# Editing a nanobody against ribosomal protein uS10

The target was small ribosomal subunit protein uS10 from Annandia, or possibly one domain of it, and the binder was a 126-residue nanobody. All structures and binding changes described here came from computation, not measurement.

Target sequence: MNNLILRIIFKSFNFNLIYNEMIKIIEIVYLNGSNIRGPVCLPTKIEKFTLLTSPHTHKDSRDQYEIRTYKRFIDIIEPNEKIIESLMHIDLIAGVDINISVH

Starting nanobody: QVQLQESGGGLVQAGGSLTLSCAVSGLTRGLLADGWFRQAPGKEREFVAAIRRESGSTYYTDSVKGRFTISRDNAKNTVFLQMNSLKPEDTAVYYCAANYFEEPPVLLRAEFMRYWGQGTQVTVSS

Residues are numbered sequentially along each chain, not by an antibody scheme. Target residues are labelled as such, and all others belong to the nanobody.

The starting design lay against a helical face of the target. In CDR3, F101 sat among target Y19, M22, I23, I26 and P39, with Y100 against target I26 and E27. V106 and F112 covered the area around target F15 and Y19. E103 formed a salt bridge with target R72, while R114 and Y115 engaged target E27. From CDR1, L27 and R29 met the end of the helix around target Y30.

Each variant was built from the best design so far, called the parent, and compared with it.

## L32Y and Y100W

L32 in CDR1 grazed target G38 and P39, and Y100 in CDR3 rested on target I26 and E27. With both enlarged, the variant was predicted to bind far less strongly than the parent, and it was dropped. No reliable pose emerged. Added bulk may have crowded the interface, but neither edit could be blamed individually.

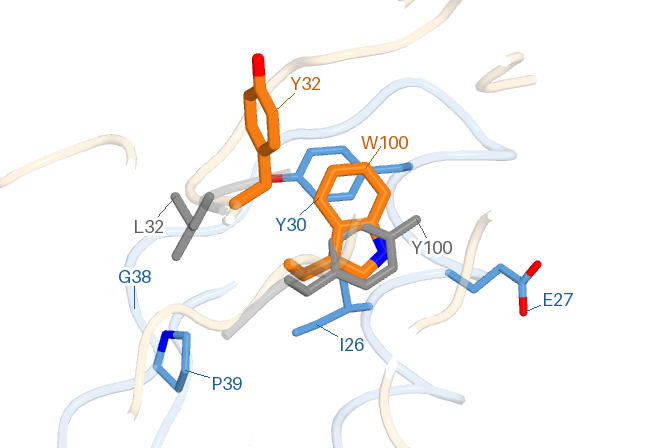
Y100W and L32Y near target I26, E27, Y30, G38 and P39, with old side chains gray, new ones orange and target residues blue. Each close-up shows one of several predicted models, with close polar atoms joined by dashes; the description keeps to bonds found in a majority of the models.

## R29T and F101W

R29 in CDR1 lay on target Y30 and hydrogen-bonded to target N35 and the backbone of target Y30 and S34. F101 occupied the hydrophobic patch around target M22 and I23. Following these edits, the nanobody was predicted to bind much more weakly, so the parent stayed. The complex could not be modelled with confidence. Threonine lacks arginine's reach and tryptophan needs more room than phenylalanine, so either could have been responsible.

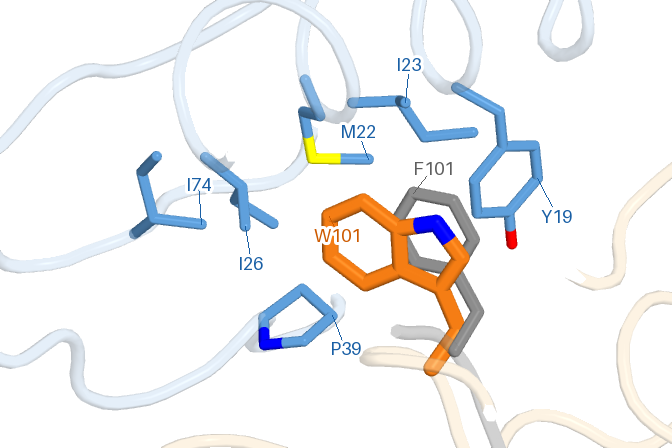
F101W beside target Y19, M22, I23, I26 and P39.

## R114K

R114 in CDR3 lay against target E27 and formed a salt bridge with it. Of the parent and this variant, neither was the better predicted binder, and arginine was kept. Lysine preserved the salt bridge and touched target I23, as Y100 now did too. Either long, positive side chain appeared to suit the target's glutamate.

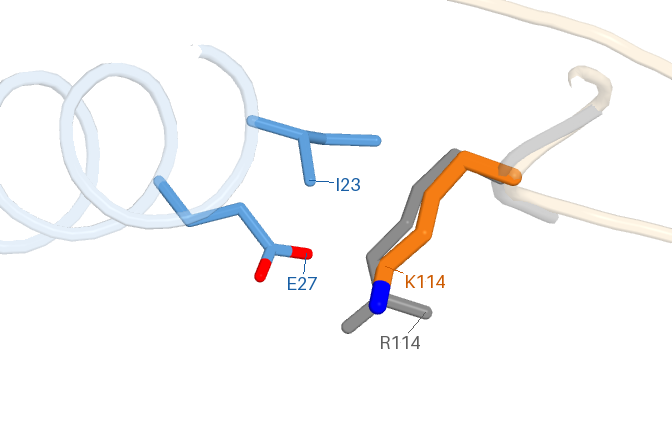
R114K with target I23 and E27.

## R29K

This edit changed only R29, the CDR1 partner of target Y30, S34 and N35. It proved roughly neutral for predicted binding and was not adopted. Lysine still leaned on target Y30 and hydrogen-bonded to target N35, but lost the backbone bonds, which suggested that those were dispensable.

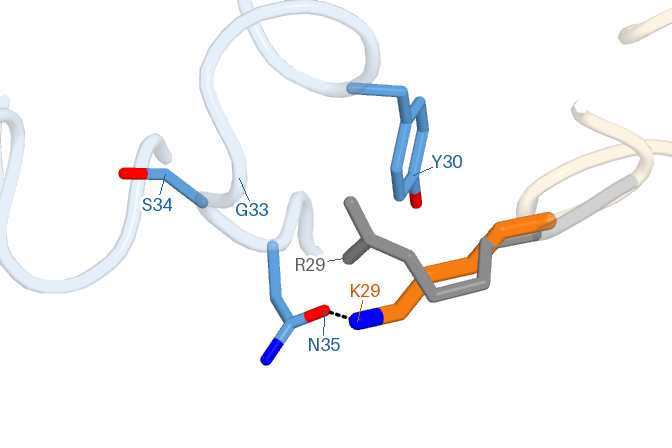
R29K near target Y30, G33, S34 and N35.

## F112L

F112 in CDR3 rested on target F15, N16 and Y19. On this prediction, leucine made binding stronger, and the variant became the parent. L112 kept contact with target F15 and N16 but not Y19, and R109 gained a hydrogen bond to target N16. The smaller side chain may have let the loop settle into a position that allowed this bond.

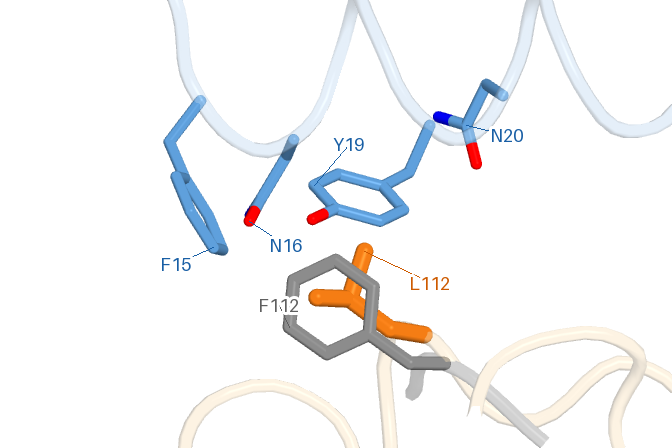
F112L against target F15, N16, Y19 and N20.

## V106L

V106 in CDR3 sat against target F15 and Y19. With leucine there, recognition of the target was predicted to deteriorate, and valine was retained. Leucine reached the same residues, but F101 lost touch with target I26, E103 stopped leaning on target Y19, and R109 lost its bond to target N16. In this parent, the longer side chain seemed to displace other parts of the loop.

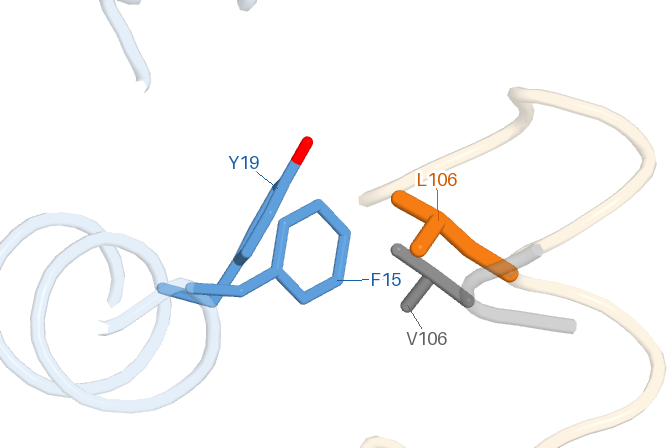
V106L beside target F15 and Y19.

## R114L

In the current parent, R114 touched target I23 as well as forming its salt bridge with target E27. The leucine variant was predicted to bind far less strongly and was discarded. It had no dependable pose. Since lysine had been tolerated, the likely cause was loss of the positive charge facing target E27.

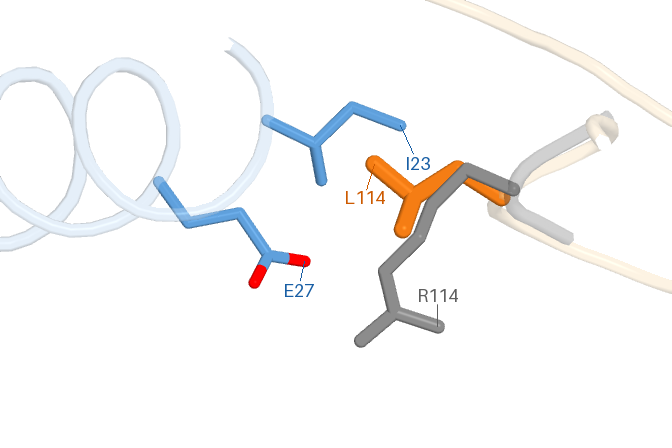
R114L with target I23 and E27.

## L32K

L32 made only glancing contact with target G38 and P39. Following L32K, the nanobody was expected to bind about as strongly as before, and the parent was unchanged. Lysine hydrogen-bonded to the backbone of target G38. A bond at an edge like this may gain little, because water can satisfy the same groups.

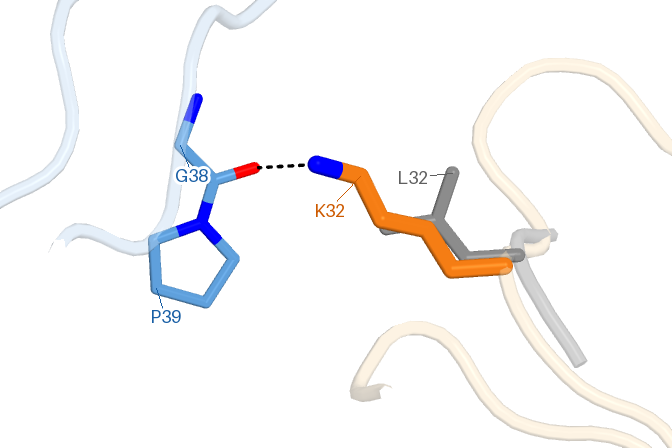
L32K near target G38 and P39.

## F101Y and E103Y

F101 filled the hydrophobic patch, while E103 formed the salt bridge with target R72 and both touched and hydrogen-bonded to target Y19. Of the two designs, the parent was by far the better predicted binder, and it was kept. The variant could not be placed reliably. It brought a hydroxyl to a largely nonpolar site and removed a charge pair, and the effects could not be separated.

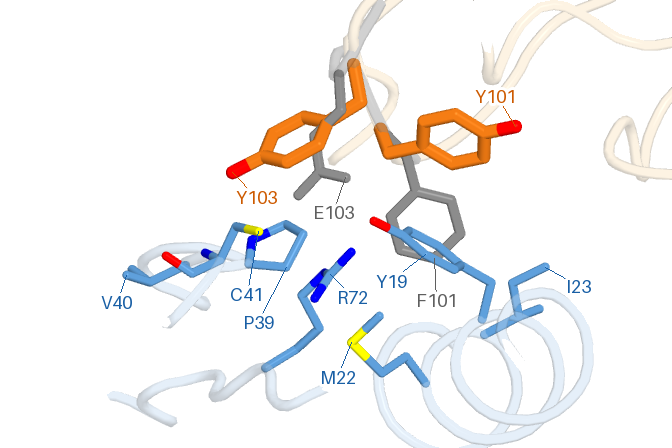
F101Y and E103Y, with the variant laid onto the parent's pose, near target Y19, M22, I23, P39, C41 and R72.

## L112M

L112 lay on target F15 and N16. Methionine amounted to a neutral edit for predicted binding, so leucine stayed. M112 kept those contacts and also reached target Y19. The site seemed to accept either aliphatic side chain, and touching target Y19 did not in itself decide the outcome.

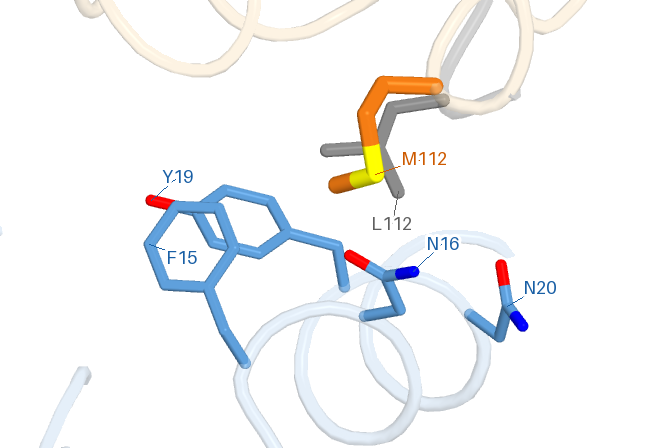
L112M against target F15, N16, Y19 and N20.

## R29I and Y100E

R29 supplied CDR1's hydrogen bonds around target S34 and N35, and Y100 lay over target I26 and E27. On this prediction, the paired edits made binding much weaker, and they were rejected. No trustworthy pose was found. Isoleucine has no side-chain donor, and glutamate would put a negative charge near target E27, so both were plausible causes.

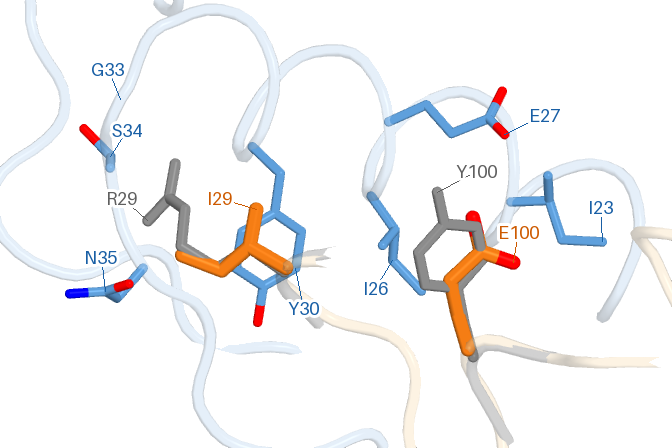
R29I and Y100E, with the variant laid onto the parent's pose, near target I26, E27, Y30, S34 and N35.

## E103A

This edit trimmed the CDR3 glutamate that engaged target Y19 and R72. Recognition of the target was predicted to deteriorate sharply, and glutamate was retained. The variant had no convincing pose. Because the edit stood alone, it showed that E103 mattered, probably through its pairing with target R72.

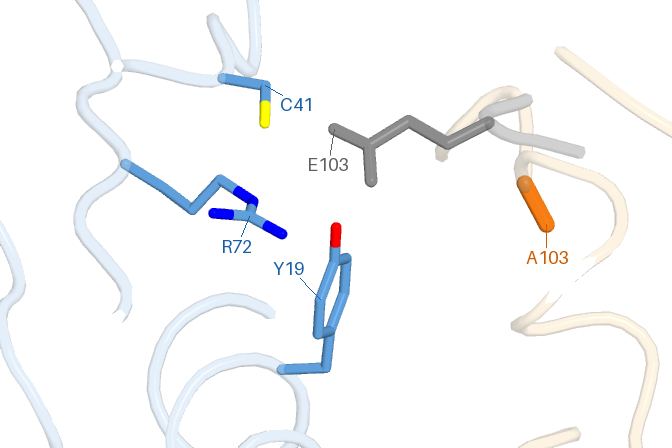
E103A, with the variant laid onto the parent's pose, near target Y19, C41 and R72.

## P105L

P105 in CDR3 only brushed target F15. The leucine variant was predicted to bind about as strongly as the parent and was not carried forward. Leucine made equally slight contact, suggesting that this side chain contributed little to the interface.

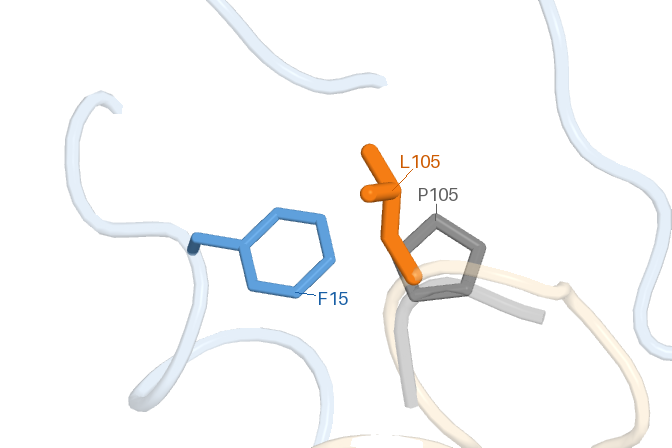
P105L near target F15.

## V106P

The neighbouring V106 lay against target F15 and Y19. Following V106P, the nanobody was predicted to bind much more weakly, and the edit was dropped. Proline made no lasting target contact, although L112 now reached target Y19. Proline restricts the backbone, and directly after P105 it may have reshaped the loop.

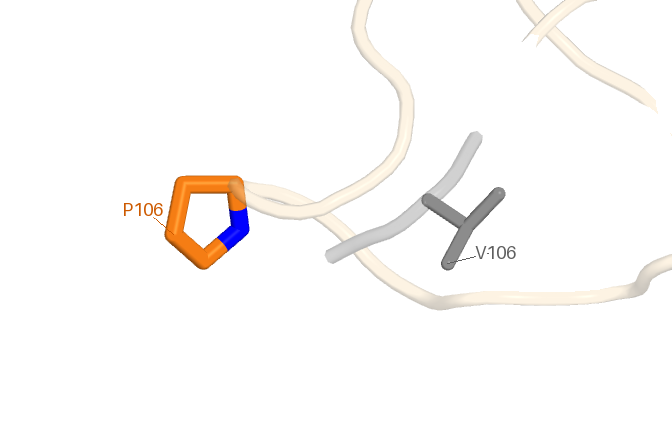
V106P, with the old binder laid onto the new pose and no target residue close enough to be drawn.

## N99W

N99 in CDR3 grazed target I23. Between the parent and the tryptophan variant, predicted binding heavily favored the parent, which stayed. W99 found no steady target contact. V106 left target F15 and Y19, which L107 and L112 respectively now touched, and R114 no longer lay against target E27. The large ring probably forced the loop to rearrange.

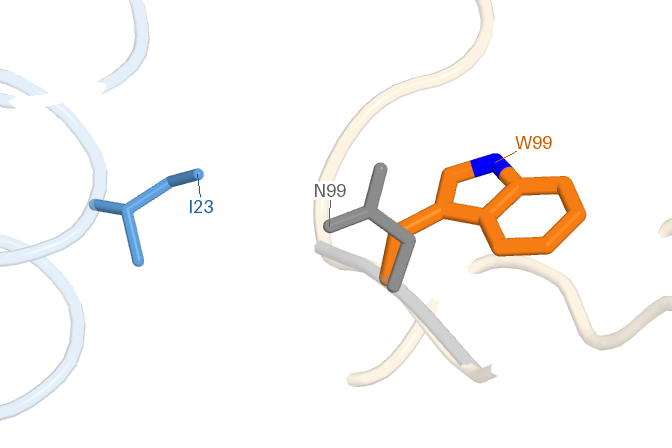
N99W near target I23.

## L112Y

Tyrosine replaced the leucine resting on target F15 and N16. This was a downgrade to predicted binding, and leucine was kept. Y112 touched target F15, N16 and Y19 and hydrogen-bonded to target N16, but R109 lost its own bond there and E103 stopped leaning on target Y19. As with phenylalanine, an aromatic ring seemed to fit at the expense of its neighbours.

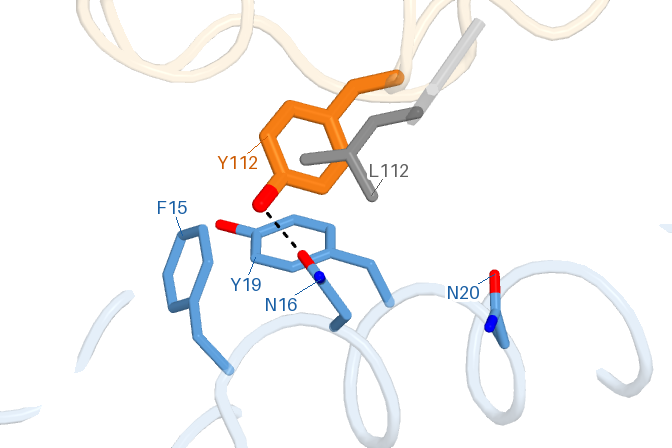
L112Y against target F15, N16, Y19 and N20.

## N99D

Aspartate replaced the similarly sized N99, which had only marginal contact with target I23. On this prediction, the edit made binding stronger, and the variant became the parent. D99 touched and hydrogen-bonded to target Y19, while E103 gave up those contacts. L112 gained contact and a backbone hydrogen bond with target Y19, Y100 reached target I23, and F101 left target I26. A carboxylate is a good acceptor for a tyrosine hydroxyl, and this one may have organized the loop around target Y19.

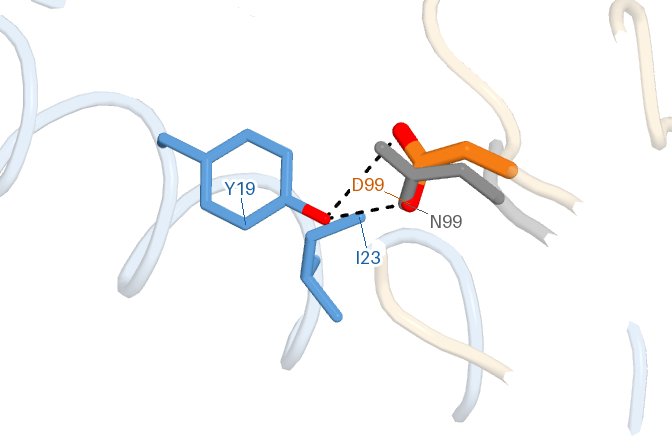
N99D beside target Y19 and I23.

## L32K and V106L

L32 still skimmed target G38 and P39, and V106 still rested on target F15 and Y19. With both edits made, recognition of the target was predicted to improve, and both were adopted. K32 lay against target P39, L106 touched target F15 but not Y19, and E103 gained contact with target C41.

In an earlier parent, L32K alone had been neutral and V106L alone unfavorable. D99 may have changed the room available to leucine, but neither edit was tested alone in this background, so the gain could not be assigned.

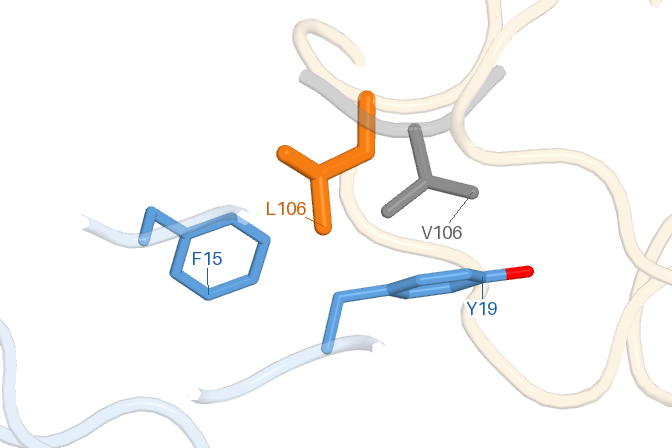
V106L beside target F15 and Y19.

## The resulting design

The best design carried L32K, N99D, V106L and F112L. It was predicted to bind far more strongly than the starting nanobody, with a confidently modelled interface.

Final nanobody: QVQLQESGGGLVQAGGSLTLSCAVSGLTRGLKADGWFRQAPGKEREFVAAIRRESGSTYYTDSVKGRFTISRDNAKNTVFLQMNSLKPEDTAVYYCAADYFEEPPLLLRAELMRYWGQGTQVTVSS

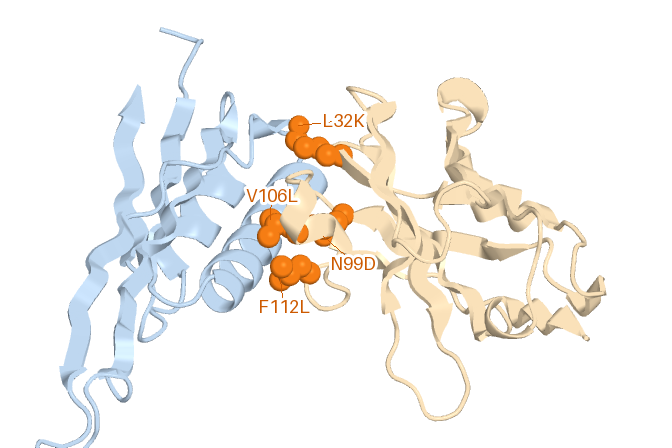
The whole final complex, with the target pale blue, the nanobody pale orange and side chains that differ from the start as orange spheres.

## What the target wants from a binder

The predictions favored a hydrophobic centre flanked by matched charges. F101 and Y100 covered the target helix from Y19 to Y30. They were changed only in paired edits, all unfavorable, so keeping them was prudent, though their individual importance was unproven. The clearest requirements were glutamate at 103, facing target R72, and arginine or lysine at 114, facing target E27.

Around target F15, N16 and Y19, the predictions favored aspartate at 99 to accept a hydrogen bond, and leucine or methionine at 112. Position 106 suited a branched aliphatic residue, with leucine favored only alongside D99 and K32. In CDR1, position 29 accepted either long, basic side chain near target Y30 and N35. Lysine at 32 and leucine at 105 were tolerated at the margins.

The edits to avoid, on these predictions, were removing the charge at 103 or 114, placing tryptophan at 99 or proline at 106, and putting an aromatic ring at 112. An extra contact did not reliably help, and each side chain had to be judged by its effect on the rest of the loop.